# A minibinder for a pRiA4b Orf3-like protein

The site on this target, a plasmid pRiA4b Orf3-like domain-containing protein from Aeromonadales, posed a problem of mixed chemistry. Leucines and aromatic rings on its strands lay among lysines, arginines and acidic residues, so a 65-residue minibinder had to cover a greasy surface while accommodating the charges around it. All structures and binding outcomes here were computed, and none was measured.

Target sequence, possibly one domain of the protein: MQYLLKVTLKDAELWRLLAVDGRADLAFLGELMALAFGYPKGERSFEYGGKLYKAGISGQLQSKAEVLTFDSLNIEAEEEFTYYVGAGETLPHKVSVMKKVDKLDCLMPSCLFGSGSLPEGDLTLKSIKEHLDSIEENRLDMREATTRMRTYGSFRTGSEDIMSLAGADPISFKVQ

Starting binder: GFTLFEMTVIMIKSIEPKEREKFLKGHIEKLERNRKTGVNDFSISPEQLEEAIKESKELYKKEFG

This is the structural model for those sequences.
């Protein structure tokens, strides 16, 4: 399945609307979300249905949850779950499943919309919220966010064929 | 499949009504800039881009014109 996900930092005007394929495993998905915001390397985890799934950033599988595909969680449209980013502190994000369909008419993965940006330096709820009080929310380059997400997928798997098996489209090479 | 316009409508419904006109106007301007420059912010085909522009403008006229 393909998903339209709205990922929002808890109680903050920092969010991204992402198009992702559910064949991505949770470790892959966690890093795609982090790259959409530009979070540094760190721990990633998901919380759904009272269960905690740790999604590491290493190339090694760490647990049973790290090999589960997003599709395997059977999350439906209008449901929510939590995504945690380890940075200057643990940062909780609400993830809303805005749509679940067989096919979205864009290349996978993509960052389609967003608001807000991360400050330089230490990343805490306080430092991020202080930064977001700035007026400049429209400086995010969605194409650049999408490129980071797709480049990570290609680098991590070592080939476009492996990215296709994980539900990602090839790196876009028709920008003309 | 599920089109960029349909995804845009879902996004618009998730924001405050008073902010919707500004969002849609800004989105249309971005789509038109993509058409003019060849930049592909939404990773869609040129045909899908033309459909998104047409439908977004029709929505703007209907709701805010």
């Amino acid at each position: 399945m393909q998903y339209l996900l709205k990922v929002t930092l808890k109680d903050a005007e920092l969010w991204r609307l992402l198009a992702v394929d559910g064949r991505a495993d949770l470790a892959f998905l966690g890093e795609l979300m982090a790259l959409a915001f530009g979070y540094p390397k760190g721990e990633r985890s998901f919380e759904y249905g009272g269960k905690l799934y740790k999604a590491g950033i290493s190339g090694q599988l760490q647990s049973k949850a790290e090999v589960l595909t997003f599709d395997s969680l059977n999350i439906e449209a209008e449901e929510e779950f939590t995504y945690y980013v380890g940075a200057g502190e643990t940062l909780p994000h609400k993830v809303s499943v805005m749509k679940k369909v067989d096919k979205l008419d864009c290349l996978m993965p993509s960052c389609l919309f967003g608001s807000g940006s991360l400050p330089e330096g230490d990343l805490t709820l306080k430092s991020i919220k202080e930064h977001l009080d700035s007026i400049e929310e429209n400086r995010l380059d969605m194409r650049e966010a999408t490129t980071r997400m797709r480049t990570y997928g290609s680098f991590r798997t070592g080939s476009e064929d492996i990215m296709s098996l994980a539900g990602a489209d090839p790196i876009s090479f028709k920008v003309q | 499949g599920f089109t960029l316009f349909e995804m845009t409508v879902i996004m618009i419904k998730s924001i405050e009504p008073k902010e919707r006109e500004k969002f849609l106007k800004g989105h249309i301007e971005k789509l038109e800039r993509n058409r003019k420059t060849g930049v592909n912010d939404f990773s869609i085909s040129p045909e899908q881009l033309e459909e998104a522009i047409k439908e977004s403008k029709e929505l703007y006229k209907k709701e805010f014109g």

Each trial made one or more substitutions in the parent, meaning the best design up to that point.

## The loop beside the target's Cys106

Trial 1 changed the binder's isoleucine 44 to glutamate. The isoleucine had packed against the target's Cys106. Should the binder carry this substitution, the prediction ran, its affinity would fall sharply. The variant could not be placed on the target with confidence, and the starting design remained the parent. A carboxylate is costly to strip of water, which may have made it a poor replacement for a hydrocarbon at this contact.

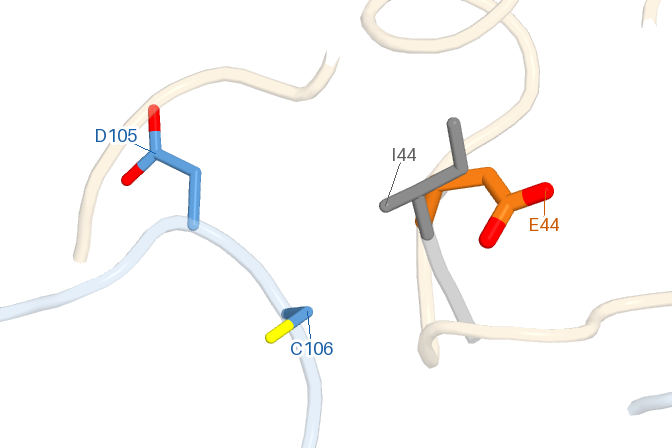
Isoleucine 44 to glutamate, overlaid on the parent's pose near the target's Asp105 and Cys106, with the old side chain gray, the new one orange and target residues blue. The close-ups each come from a single predicted structure, whose polar contacts are dashed; a bond that most other predictions lack is treated as absent in the text.

## The N-terminus and the helices facing the strands

Trial 2 combined phenylalanine 2 to leucine with methionine 11 to alanine. Phe2 had rested on the target's Lys99, Val101 and Leu104, with backbone hydrogen bonds to Lys103 and Asp105. Met11, in the first helix, had reached the target's Trp15, Leu17 and Phe113. Predicted binding went up by a large margin, and this variant became the parent.

Leu2 kept the backbone bonds and the packing on Lys99 and Leu104, while Ala11 touched only Phe113. Elsewhere, the binder's Met7 gained the target's Cys106 as Ile44 lost it, and the binder's Ser14 added packing and a backbone hydrogen bond to the target's Lys6. Smaller side chains may have let the helix settle more closely, though neither substitution could be credited alone.

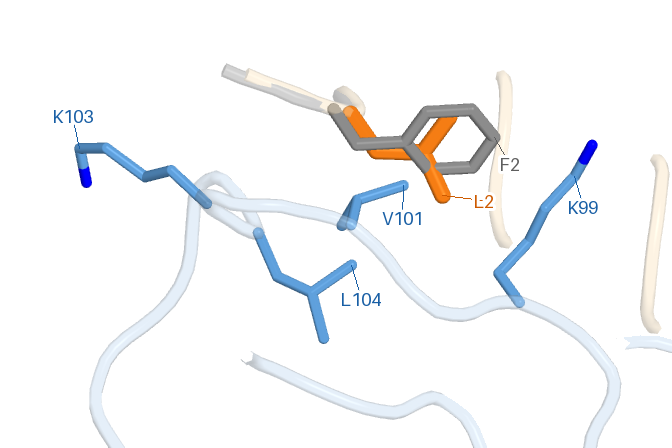
Phenylalanine 2 to leucine, with the target's Lys99, Val101, Lys103 and Leu104.

Trial 3 paired isoleucine 10 to leucine with phenylalanine 23 to histidine. Ile10 had packed on the target's Leu4, Met98 and Lys99, and Phe23, in the second helix, on its Phe113. With these substitutions, modelled binding came out far weaker than for the parent, which was kept. No reliable complex emerged. Leucine branches farther from the backbone than isoleucine, and histidine is more polar than phenylalanine, so either could have spoiled a nonpolar fit.

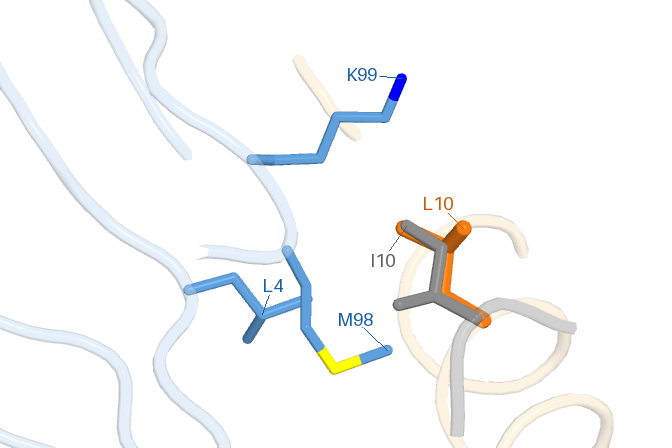
Isoleucine 10 to leucine, with the target's Leu4, Met98 and Lys99.

Trial 4 changed leucine 2 to lysine, at the position that packed on the target's Lys99 and Leu104. For the binder in complex with the target, this was predicted to be a strongly affinity-reducing change, and it was dropped. The binding mode became uncertain. A positive charge was probably unwelcome beside Leu104 and so near the target's own Lys99 and Lys103.

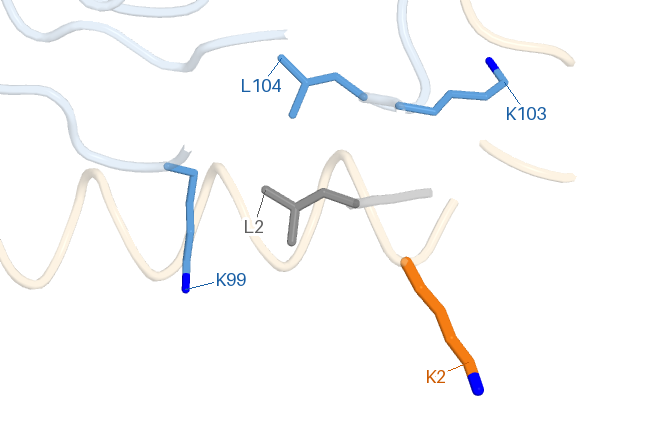
Leucine 2 to lysine, overlaid on the parent's pose beside the target's Lys99, Lys103 and Leu104.

Trial 5 changed glycine 1 to glutamate. The glycine had only grazed the target's Lys103 and Asp105. The substitution heavily disfavored computed binding, and the parent stood. There was no dependable pose to inspect. A side chain here may have disturbed the neighboring backbone hydrogen bonds, and an acidic one could also have been repelled by Asp105.

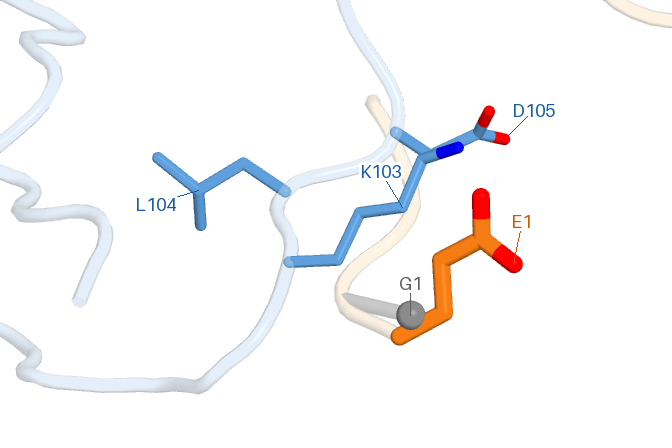
Glycine 1 to glutamate, with the target's Lys103, Leu104 and Asp105.

Trial 6 made two substitutions, leucine 2 to tryptophan and serine 43 to tryptophan. Leu2 had lain against the target's Lys99 and Leu104, while Ser43 had packed on its Leu107 and hydrogen-bonded to its Arg150. Affinity was expected to fall steeply should the binder carry both, so neither was kept. The complex could not be modelled convincingly. Either large ring might have crowded its site, and position 43 also gave up its hydroxyl.

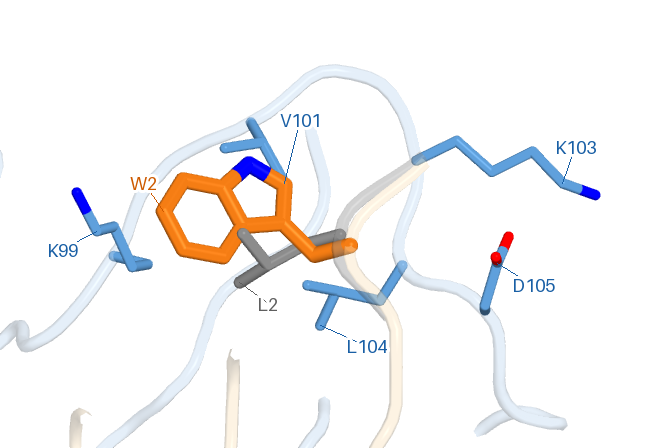
Leucine 2 to tryptophan, with the target's Lys99, Val101, Lys103, Leu104 and Asp105.

Trial 7 made leucine 2 to tryptophan alone, replacing the same contact with the target's Lys99 and Leu104. Predicted binding went far down, again without a trustworthy pose, and the parent was unchanged. This substitution was therefore enough to do the damage without any change at position 43. Phenylalanine had been accommodated here in the starting design, so the larger indole probably exceeded the available room.

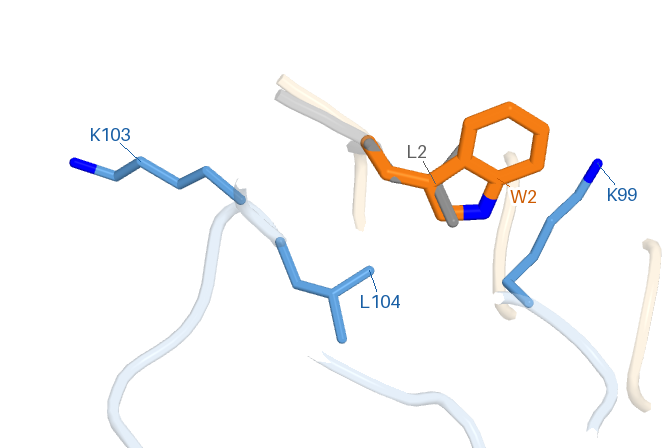
Leucine 2 to tryptophan, with the target's Lys99, Lys103 and Leu104.

Trial 8 combined isoleucine 10 to glycine with glutamate 19 to aspartate. Ile10 had covered the target's Leu4, Met98 and Lys99, whereas Glu19 had made no lasting contact. With this pair, computed binding came out much weaker than for the parent, and the variant was discarded. Its placement was unresolved. Glycine removes side-chain packing and tends to destabilize helices, making it the likelier cause, although the aspartate was not tested separately.

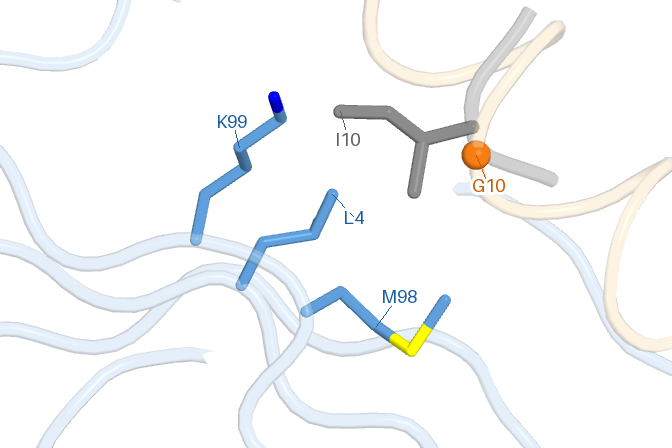
Isoleucine 10 to glycine, with the target's Leu4, Met98 and Lys99.

Trial 9 joined leucine 2 to glutamate with phenylalanine 23 to tryptophan. The old residues had packed on the target's Lys99 and Leu104 and on its Phe113, respectively. The double variant was predicted to reduce affinity greatly and was not carried forward. It gave no credible bound structure. Glutamate may have sacrificed nonpolar packing that the nearby lysines could not repay, or tryptophan may have been too bulky against Phe113.

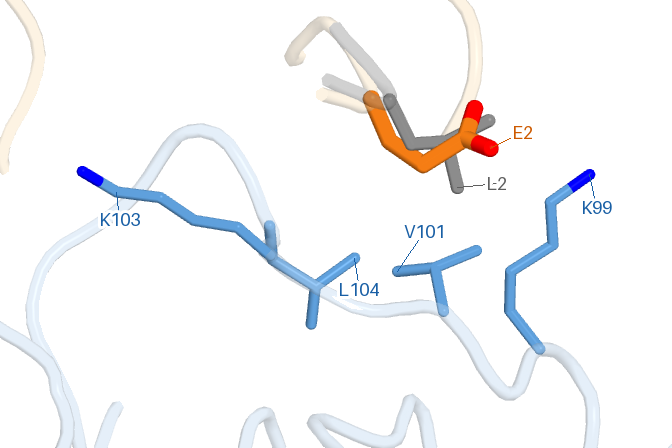
Leucine 2 to glutamate, with the target's Lys99, Val101, Lys103 and Leu104.

## The rim and the surfaces around the target's Leu112 and Arg150

Trial 10 changed lysine 22 to serine in the second helix. The lysine had brushed the target's Glu137. This substitution favored modelled binding, and the variant became the parent. Ser22 made no persistent contact with the target, so the contacts did not explain the gain. The lysine's marginal approach to an opposite charge was evidently dispensable.

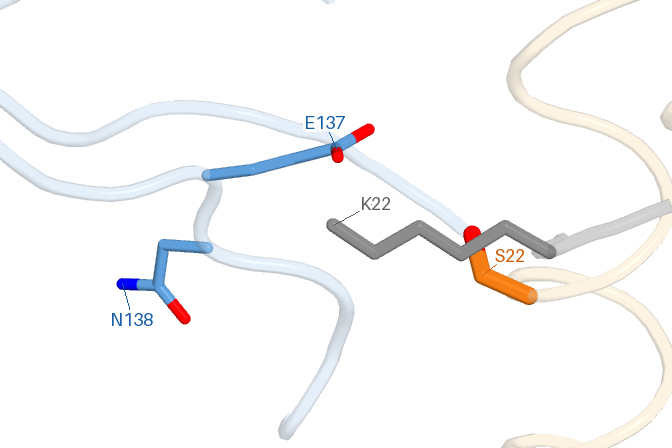
Lysine 22 to serine, with the target's Glu137 and Asn138.

Trial 11 paired methionine 7 to glutamate with histidine 27 to valine. Met7 had nestled among the target's Leu4, Leu104, Cys106 and Leu112, and His27 had leaned on its Phe113. If the binder carried both, its predicted affinity dropped sharply, so the parent stayed. No pose could be assigned with confidence. Burying a carboxylate among those nonpolar side chains was the most plausible cause, but losing the histidine ring may have contributed.

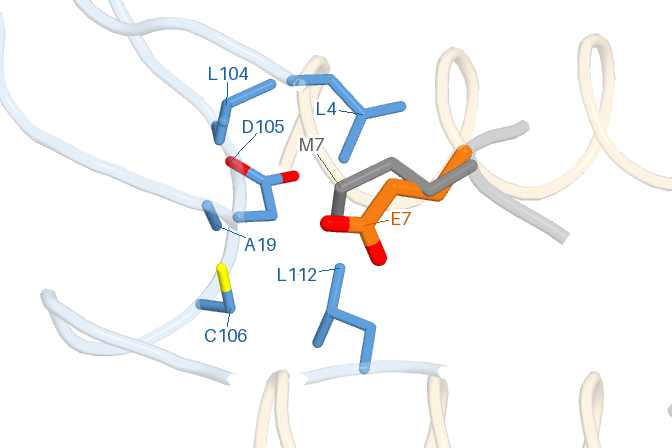
Methionine 7 to glutamate, overlaid on the parent's pose among the target's Leu4, Ala19, Leu104, Asp105, Cys106 and Leu112.

Trial 12 changed serine 43 to phenylalanine. The serine had touched the target's Leu107 and formed a hydrogen bond with its Arg150. Computed binding went down a long way, and the substitution was rejected.

Phe43 packed on the target's Arg143, Thr146 and Arg150, and the binder's Lys30 and Phe42 picked up the target's Met142. However, the hydrogen bond and the Leu107 contact were gone. The added packing apparently could not replace what a small polar residue had supplied, a reading also consistent with the tryptophan variant in trial 6.

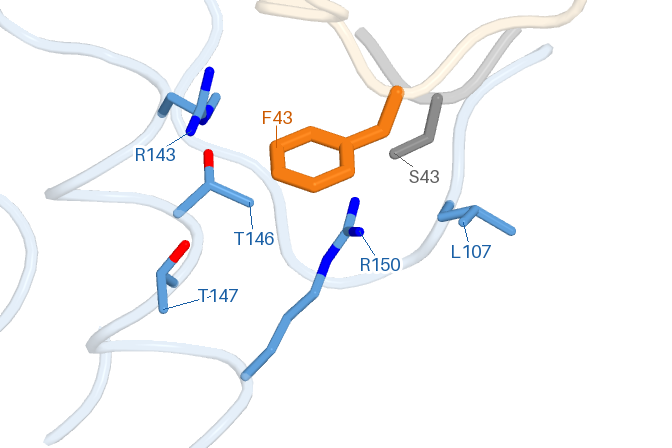
Serine 43 to phenylalanine, with the target's Leu107, Arg143, Thr146, Thr147 and Arg150.

## The target's strand edge and flanking loops

Trial 13 combined isoleucine 10 to threonine with glutamate 19 to lysine. Ile10 had packed on the target's Leu4, Met98 and Lys99, and in this parent Glu19 lay near the target's like-charged Glu13. With these substitutions, predicted binding came out stronger, and the variant became the parent.

Thr10 retained the isoleucine's packing partners, and Lys19 formed a salt bridge with Glu13. Turning repulsion into attraction was a plausible source of the gain, though the substitutions were not separated. Threonine also shares isoleucine's branching at the beta carbon, which the leucine and glycine tried earlier lack, so shape may have mattered at position 10.

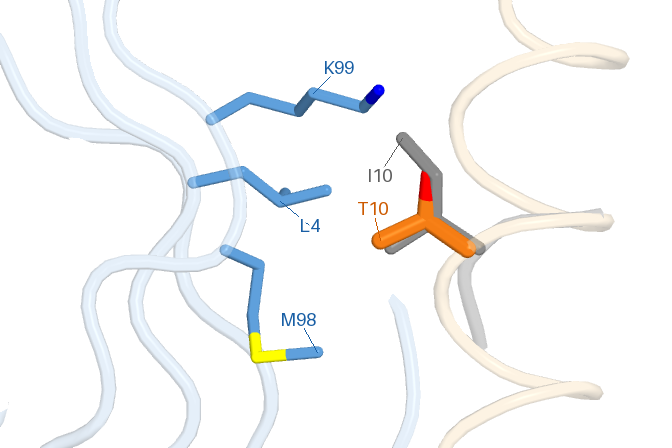
Isoleucine 10 to threonine, with the target's Leu4, Met98 and Lys99.

Trial 14 changed leucine 2 to methionine, again where the binder met the target's Lys99 and Leu104. In the modelled complex this was an affinity-neutral change, and the parent was retained. Met2 reproduced the packing and the backbone hydrogen bonds to Lys103 and Asp105. An uncharged, nonpolar side chain of similar size seemed to serve about equally well.

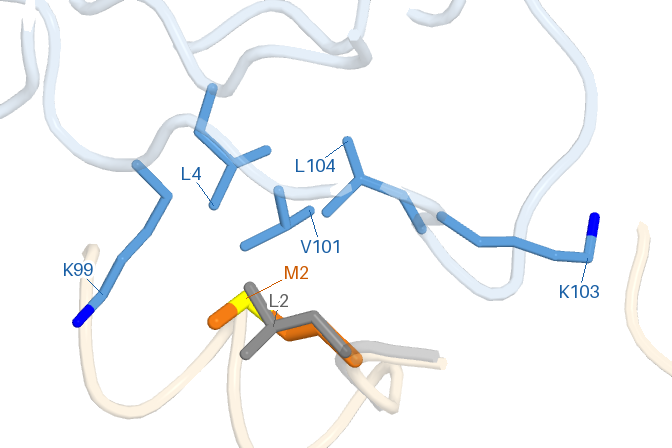
Leucine 2 to methionine, with the target's Leu4, Lys99, Val101, Lys103 and Leu104.

Trial 15 changed glycine 1 to histidine, replacing a residue in only slight contact with the target's Lys103 and Asp105. The substitution disfavored predicted binding and was not adopted. His1 packed on both residues and hydrogen-bonded to Asp105, while the binder's Asp41 no longer sat near the target's like-charged Asp141. These apparently helpful changes did not account for the loss. Together with the glutamate result, it suggested that this position was better off without a side chain.

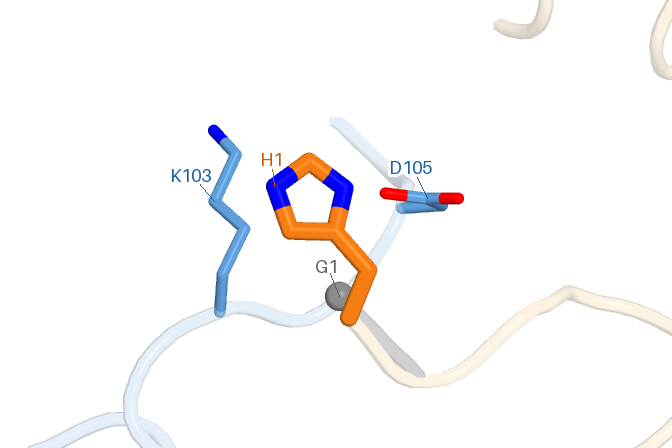
Glycine 1 to histidine, with the target's Lys103 and Asp105.

## What the target asked of a binder

The best design came from trial 13. It carried phenylalanine 2 to leucine, isoleucine 10 to threonine, methionine 11 to alanine, glutamate 19 to lysine and lysine 22 to serine. Its interface was modelled with confidence, and its predicted binding was far stronger than that of the starting design.

Final binder: GLTLFEMTVTAIKSIEPKKRESFLKGHIEKLERNRKTGVNDFSISPEQLEEAIKESKELYKKEFG

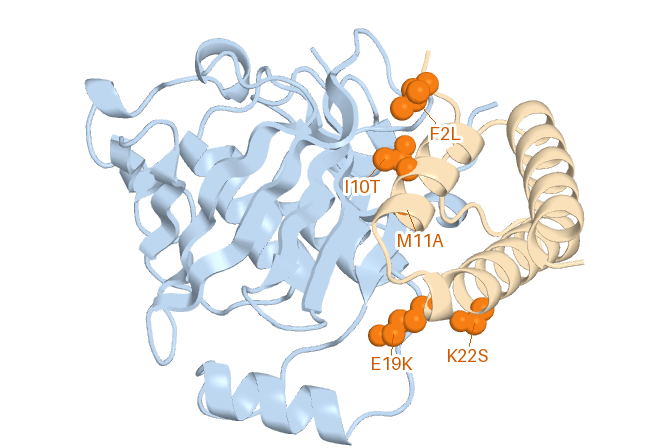
The whole final complex, with the target pale blue, the binder pale orange and the side chains that differ from the start as orange spheres.

The predictions favored a medium-sized nonpolar residue, leucine or methionine, at binder position 2, with its backbone bonded to the target's Lys103 and Asp105. The binder's Met7 filled the nonpolar patch around the target's Leu4, Leu104 and Leu112, and its Thr8, Ala11, Phe23, His27 and Phe42 surrounded the target's Phe113. A beta-branched residue at position 10 and a small one at 11 suited the best design, although the evidence came from paired substitutions.

Around that core, the favored binder had Ser14 bonded to the target's Lys6, Lys19 opposite Glu13, Asp41 paired with Arg143 and a small hydrogen-bonding Ser43 beside Arg150. It also had glycine at position 1 and serine at 22. The predictions argued against charge at the packing positions 2 and 44, and probably 7, and against tryptophan at 2 or a large ring at 43. Additional contacts alone did not ensure stronger predicted binding.